User: A lone histidine sits among the strand residues of this site on bS6, a small ribosomal subunit protein from Orientia tsutsugamushi.

The target is: MRLYELVLIVRPELSSTEIDKLTDELTSIISNYEGKLVKHEYWGMRSLAYKINRNQRAHYIMLAISANNNILQKLKNKIKNNLEIIRSRFIKVKEISQTTSPILKNQSLEQTAIDVTS

The starting nanobody is: EVQLVESGGGVVQPGGSLRLSCAASGFTSSKILFYWYRQAAGIERELIASIFKGSNAYYVDSVKGRFTISRDNSENTMYLQMNSLRAEDTGLYYCAAVHIRPVERSSPPPYYWGQGTLVTVSS

Folding the sequences together gives this model.
């Protein structure tokens, strides 16, 4: 088992319920194969640096996990087959951050982007 | 309103055991990730264990095999069983929680923190 941060970039049209269902599917894979969910952070709706599939905004979700290669492959396959996930990134880490992620501490850019679109 | 209240801290000899409790109230969802953190004097809080319903518990290496996190859903209480305590385990122990479901589509959910309970492992 090694530690990873999985960042998911998800289409902006998904409801909270649909995001919840996606999260449940991924966490079920982790649990069923003796992995561990260490942290979960919803980073909010954020502006993309450039359009991805005509999206200028996306939901950002981070899962900090303990996983082996088998779990990673199952997660990658689930993600690959999900059309609502624009991008995913697994980052191998030596330790999971013990404090709230810096992006959650600094929310001003997200709030500004939301205000502009309303 | 979400509230977390820790209890069970105290003074114990090295090699001893303590059981911490975290009473949780005000949650509107079952999709909650619970944490135990500890803080030694002059050091930032450190995550030591986490638990999510239907998932295996996570422990940092320094406590793995000695500490056990568990949850009693009937009383909405989380526990930390601490065995084989060492002097370096001395500190203020916090429970924390976060909803893993967004409350609003664009807003991160807040983290909730208890006030802490002091554990002293006397030499």
């Amino acid at each position: 088992m090694r530690l990873y941060e999985l960042v998911l970039i998800v289409r902006p049209e998904l409801s909270s319920t649909e995001i919840d269902k996606l999260t449940d599917e991924l966490t079920s894979i982790i649990s069923n194969y003796e992995g561990k969910l260490v942290k979960h952070e919803y980073w909010g709706m954020r502006s993309l640096a450039y359009k991805i599939n005509r999206n200028q905004r996306a939901h950002y979700i981070m899962l900090a996990i303990s996983a082996n290669n088998n779990i990673l492959q199952k997660l990658k396959n689930k993600i690959k087959n999900n059309l609502e996930i624009i991008r995913s990134r697994f980052i191998k880490v030596k330790e999971i951050s013990q404090t709230t992620s810096p992006i959650l501490k600094n929310q001003s850019l997200e709030q500004t982007a939301i205000d502009v679109t309303s | 309103e979400v509230q977390l209240v820790e209890s069970g801290g105290g003074v114990v000899q090295p090699g001893g055991s303590l059981r911490l409790s975290c009473a949780a109230s005000g949650f509107t969802s079952s999709k909650i990730l619970f944490y135990w953190y500890r803080q030694a004097a002059g050091i930032e809080r450190e995550l030591i264990a986490s638990i999510f319903k239907g998932s295996n518990a996570y422990y940092v290496d320094s406590v793995k095999g000695r500490f056990t996190i568990s949850r009693d859903n009937s009383e909405n209480t989380m526990y930390l069983q601490m065995n084989s305590l060492r002097a370096e385990d001395t500190g203020l122990y916090y429970c924390a929680a976060v909803h893993i479901r967004p409350v609003e589509r664009s807003s991160p959910p807040p983290y909730y923190w208890g006030q802490g309970t002091l554990v002293t492992v006397s030499s």

How do they meet?

Advisor: With each chain numbered sequentially, the binder's CDR1 and CDR2 loops cover the target strand leading to that histidine, H40, while CDR3 reaches target Y42 and the helix carrying D20. All structures and outcomes here come from computational prediction, not measurement. Each step edits the baseline, the best binder so far.

User: What do P102Y, R105K and Y111H do in CDR3?

Advisor: P102 rests on target I19 and Y42, R105 has a backbone hydrogen bond to Y42, and Y111 bonds to E41. Predicted affinity holds steady, so the baseline stays. Y102 adds target S16, D20 and H59, while K105 and H111 largely let go, so gains may offset losses.

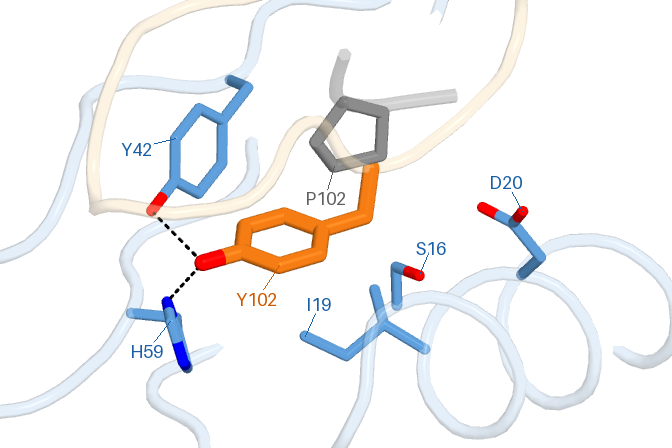
P102Y is shown with the old side chain gray, the new one orange, and target S16, I19, D20, Y42 and H59 blue. The close-ups each come from a single predicted structure, whose polar contacts are dashed; some don't hold up in repeat predictions, and the text doesn't count them.

User: And N56W in CDR2?

Advisor: N56 touches target K36 and hydrogen-bonds to the G35 backbone. The edit is predicted to be tolerated but is not kept. The new pose is too uncertain to explain why.

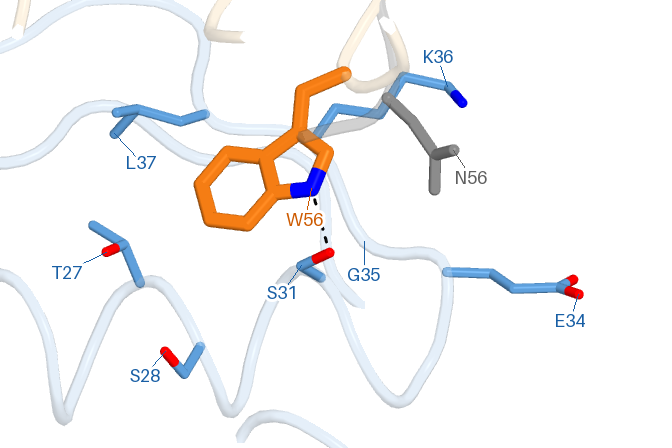
N56W appears with target S31, E34, G35 and K36.

User: What about Y35T in CDR1?

Advisor: Y35 lies against target K39. Predicted binding is stronger, and this becomes the baseline. T35 only grazes target V38, but binder L47 and S50 now pack there, so the smaller side chain may let its neighbours settle in this pose.

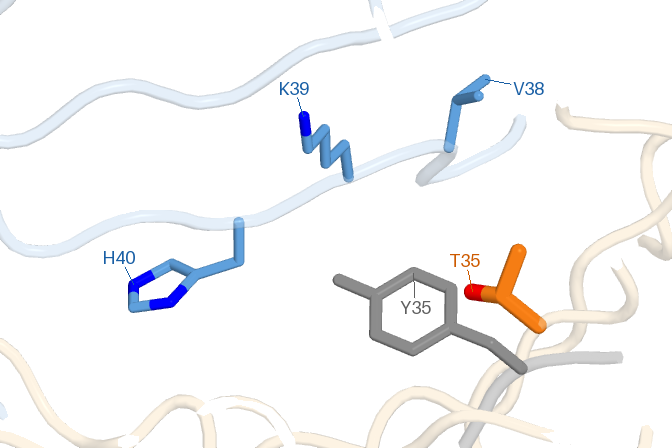
Y35T is drawn beside target V38, K39 and H40.

User: How do Y58L, I100N and P102N fare?

Advisor: In CDR2, Y58 covers target L3, K36 and V38, while I100 holds H40 and P102 meets S16 and D20. Predicted affinity falls sharply, and the edits are dropped. No reliable pose emerges, though lost nonpolar packing is a plausible cause.

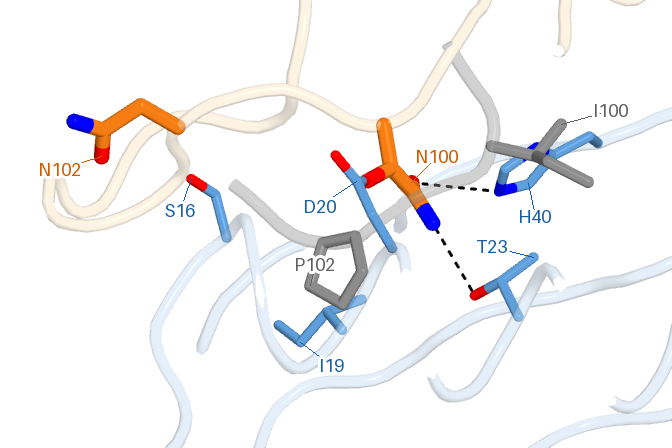
I100N and P102N appear near target S16, D20 and H40, with the old binder laid onto the new pose.

User: What about K31N, S50Y and P102R?

Advisor: K31 in CDR1 forms salt bridges with target D20 and D24, S50 in CDR2 bonds to the L37 and V38 backbone, and P102 meets the helix. This is a far poorer predicted binder and is discarded. Its placement is uncertain, but lost salt bridges or crowding at the strand could contribute.

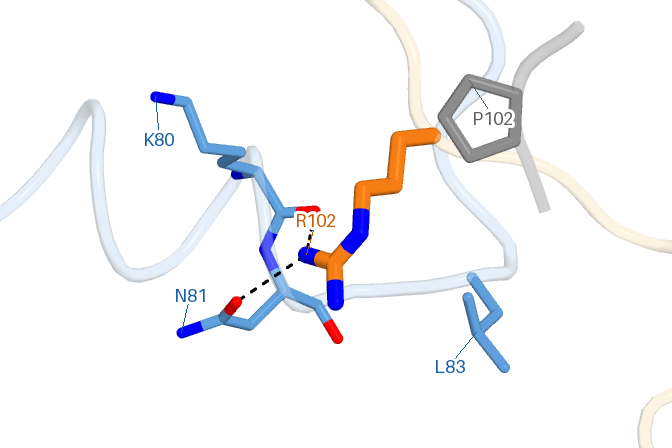
P102R appears near target K80, N81 and L83, with the old binder laid onto the new pose.

User: And T35Y, I100L and P102I?

Advisor: T35 grazes target V38, I100 holds H40, and P102 touches S16 and D20. The modelled interaction gets much stronger, and all three enter the baseline. In a shifted pose, the restored Y35 meets target K39 and bonds to the H40 backbone, L100 spans T23, T27, L37 and H40, and I102 reaches L22, T23, L26 and L63. Better hydrophobic packing probably helps, though no edit is isolated. Threonine at binder position 35 is evidently unnecessary here.

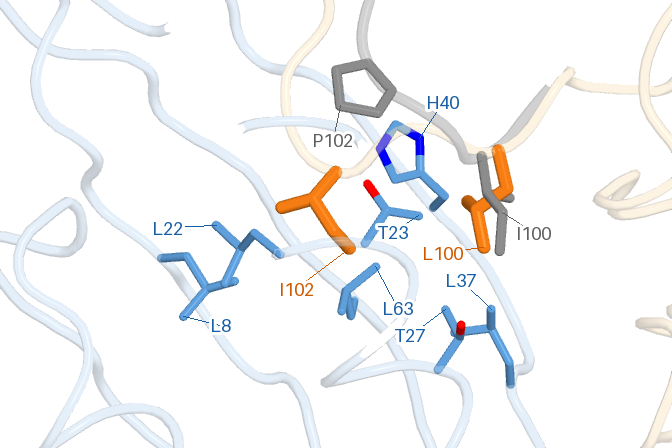
P102I and I100L appear with target L22, T23, L37 and H40, with the old binder laid onto the new pose.

User: What happens with Y58W, R101P and P109G?

Advisor: Y58 contacts target V38 and I96. R101 touches I19, pairs with D20 and has a backbone bond to H40, while P109 has no steady partner. Predicted binding is weaker, so the baseline stands. The pose shifts, with W58 keeping the same partners and G109 brushing target E41. P101 lies on the helix without the salt bridge or backbone bond, which may explain the loss.

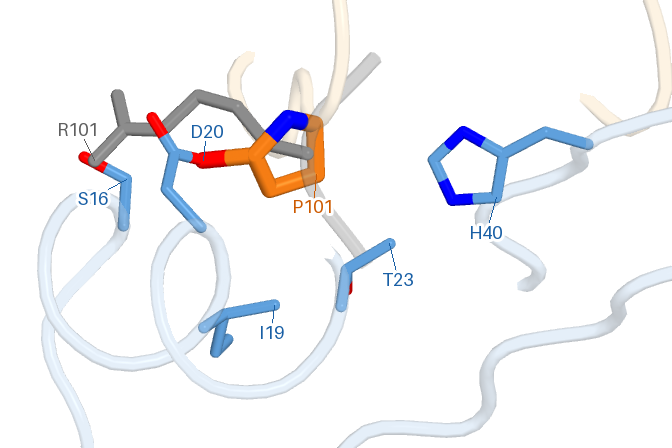
R101P is shown with target I19, D20, T23 and H40.

User: And F52L, Y58W and V103S?

Advisor: F52 in CDR2 rests on target T27 and L37, Y58 on V38 and I96, and V103 in CDR3 on V10, I19 and H59. Predicted affinity rises, making this the baseline. The pose moves: L52 only skims target L37, W58 covers L3, K36 and V38, and S103 touches S16 and hydrogen-bonds to D20 through both backbone and side chain. A hydroxyl plausibly suits that acid, and a broad ring the strand surface, but their contributions cannot be separated.

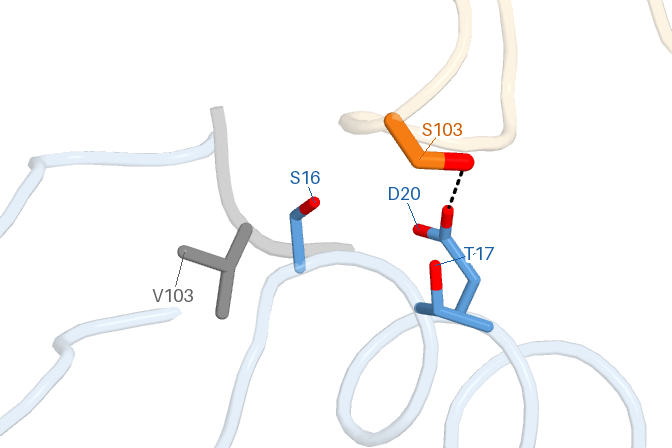
V103S appears by target S16, T17 and D20, with the old binder laid onto the new pose.

User: What do R101S, P110G and Y111L do?

Advisor: R101 now touches target D20 and pairs with D24. P110 has no stable contact, and Y111 bonds to the target's H40 backbone and leans on E41. The combination is predicted to be severely damaging and is not kept. Without a trustworthy pose, losing those polar links is only a possible explanation.

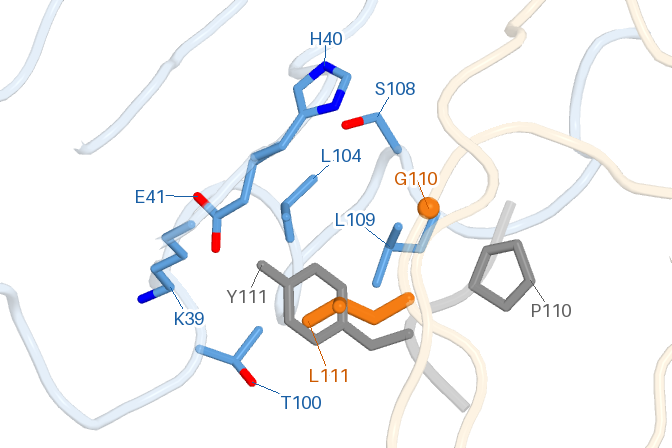
Y111L and P110G are drawn with target K39, H40, E41 and L104.

User: How about V98Q, I102K and P108Q, all in CDR3?

Advisor: V98 grazes target H40 and P108 grazes Q111, while I102 packs against S16, I19 and Y42 with a backbone bond to D20. The modelled interaction gets weaker, leaving the baseline in place. Q98 bonds to the target's H40 backbone, K102 keeps isoleucine's partners and bonds to S16, and Q108 is free. The cost of placing a charge against nonpolar surface may outweigh the added bonds.

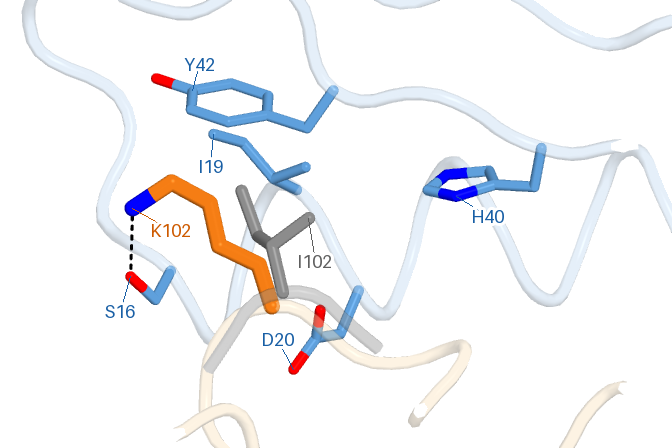
I102K is shown among target S16, I19, D20 and Y42.

User: And P110G alone?

Advisor: P110 has no lasting hold on the target. Predicted binding is about the same, and the baseline stays. G110 also makes no steady contact, although binder Y111 loses its bond to target H40. This suggests the earlier damage owes more to R101S or Y111L.

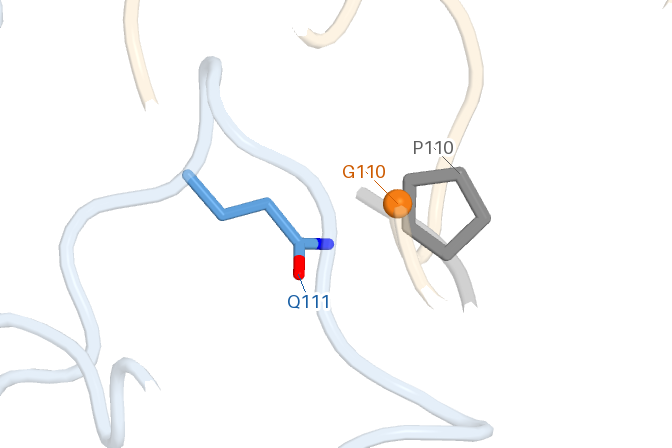
P110G appears with target Q111.

User: What about S55D, L100V and R101P?

Advisor: S55 in CDR2 brushes target S31, L100 sits against T23 and H40, and R101 engages D20 and D24. Predicted affinity falls steeply, so none is retained. The pose is unresolved. Valine may have too little reach, and proline removes a charge while constraining the loop.

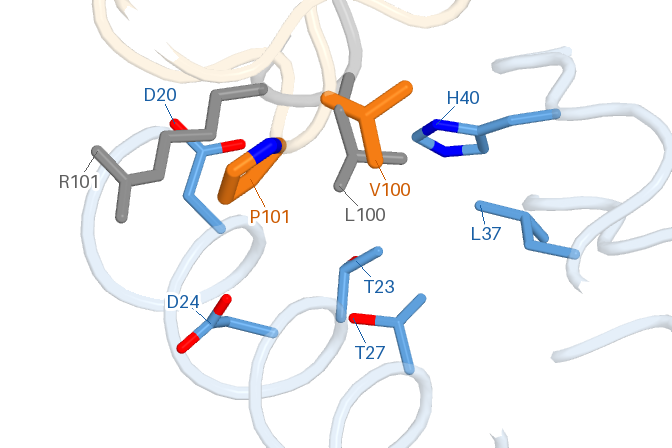
L100V and R101P are drawn with target D20, T23, D24 and H40.

User: What does H99P do in CDR3?

Advisor: H99 has no steady target partner. The edit is predicted to be tolerated, without displacing the baseline. P99 likewise stays out of contact, which probably explains the indifference despite small changes elsewhere.

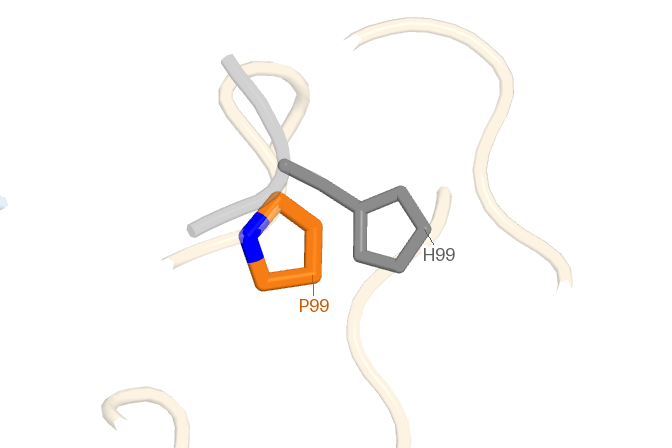
H99P is shown with no target residue close enough to draw.

User: And R101L, I102L and P109T?

Advisor: R101 engages target D20 and D24, I102 sits on S16, I19 and Y42, and P109 skims Q107. The modelled interaction is essentially unchanged, and the baseline remains. In a shifted pose, L101 still packs against target D20, L102 keeps I19 and Y42, and T109 grazes I114 and V116. The salt bridge thus seems dispensable if a sizeable side chain maintains the packing.

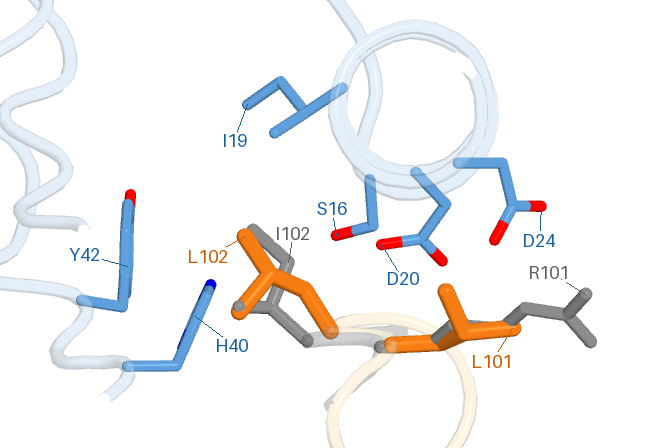
I102L and R101L appear beside target I19, D20, D24 and Y42.

User: How do R105L, P108H and Y112H fare?

Advisor: In CDR3, R105 hydrogen-bonds to target H40, P108 brushes Q111, and Y112 has no steady contact. This is an equivalent predicted binder and is not adopted. None of the new side chains holds the target, so these positions may matter little, or new bonds from binder L47, S50 and S55 may compensate.

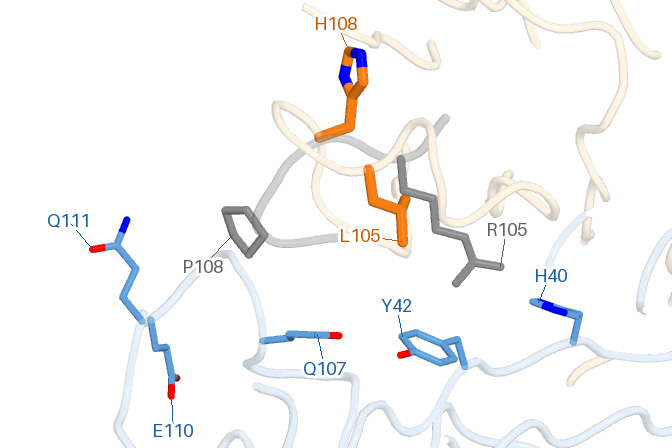
R105L and P108H are shown with target H40, Y42, Q107 and Q111.

User: What about F34M in CDR1?

Advisor: F34 makes no consistent target contact. Predicted affinity stays level, and the baseline is unchanged. M34 makes none either, and swapping hydrophobic residues away from the contact surface probably disturbs little.

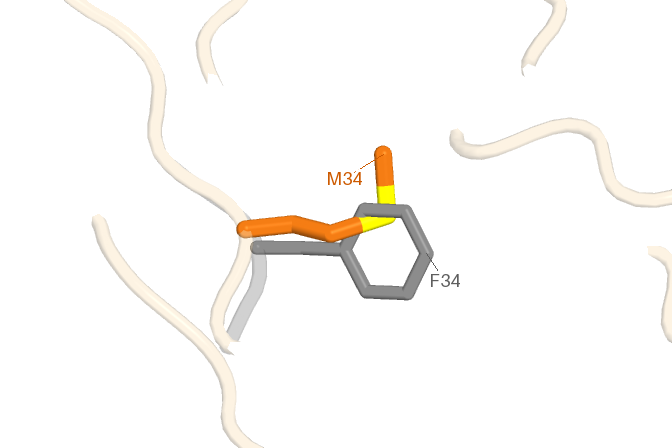
F34M is drawn without any nearby target residue.

User: And N56Y, I102N and R105K?

Advisor: N56 grazes target K36, I102 contacts S16, I19 and Y42, and R105 bonds to H40. Predicted binding is weaker, and the edits are dropped. Y56 lies on target E34 and K36, K105 only brushes S16, and N102 keeps Y42 and the D20 backbone bond but loses S16 and I19. That lost packing is a likely cause, since earlier steps tolerate changes at binder positions 56 and 105.

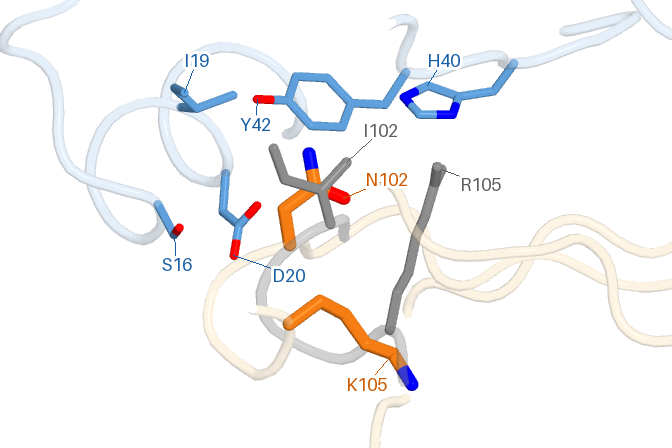
I102N and R105K appear with target S16, I19, H40 and Y42.

User: What do W58Y, R101S and P109T do?

Advisor: W58 covers target L3, K36 and V38, R101 engages D20 and D24, and P109 skims Q107. The modelled interaction gets far weaker, so the baseline holds. Y58 keeps the same partners and T109 meets target L104, but S101 scarcely reaches D20, and binder L33 and Y35 lose contacts with H40. Shortening residue 101 is the leading suspect, though the smaller ring may contribute.

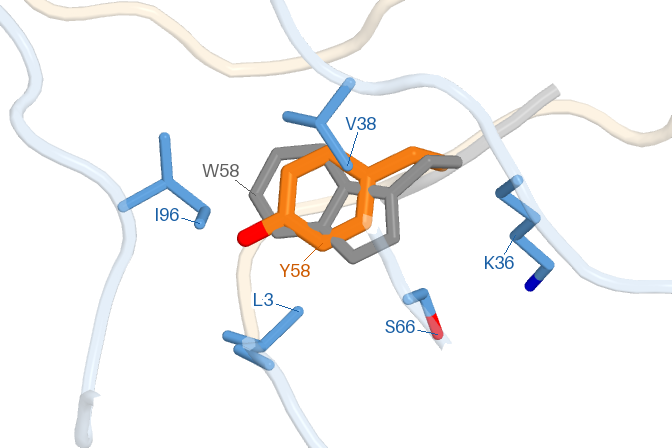
W58Y is shown against target L3, K36, V38, S66 and I96.

User: Which design comes out best, and what does this target want?

Advisor: The best predicted binder, far ahead of the start, carries F52L, Y58W, L100 from I100L, I102 from P102I, and V103S: EVQLVESGGGVVQPGGSLRLSCAASGFTSSKILFYWYRQAAGIERELIASILKGSNAWYVDSVKGRFTISRDNSENTMYLQMNSLRAEDTGLYYCAAVHLRISERSSPPPYYWGQGTLVTVSS

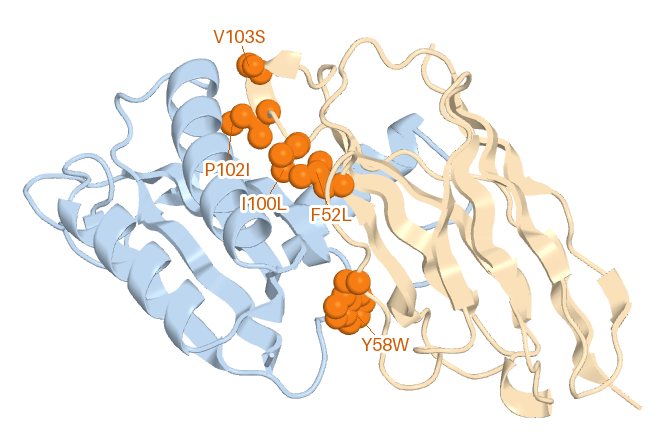
The final complex has the target pale blue, the binder pale orange, and side chains that differ from the start as orange spheres.

The predictions favor a CDR3 fitted between the target's helix and strand, although the evidence comes mostly from combined edits. That means leucine at binder position 100 against target T23 and H40, and a sizeable arginine or leucine at 101 against D20. Position 102 suits isoleucine or leucine on target I19 and Y42, with serine at 103 bonding to D20. Along the strands, the favored design sets binder W58 on target L3, K36 and V38, while binder L33, Y35 and S50 hold the stretch from L37 to H40.

The predictions disfavor combinations that put asparagine or valine at binder position 100, serine or proline at 101, or asparagine or a positive charge at 102. Extra hydrogen bonds do not reliably raise predicted affinity, and the edits at noncontacting binder positions 34, 99 and 110 bring no predicted gain.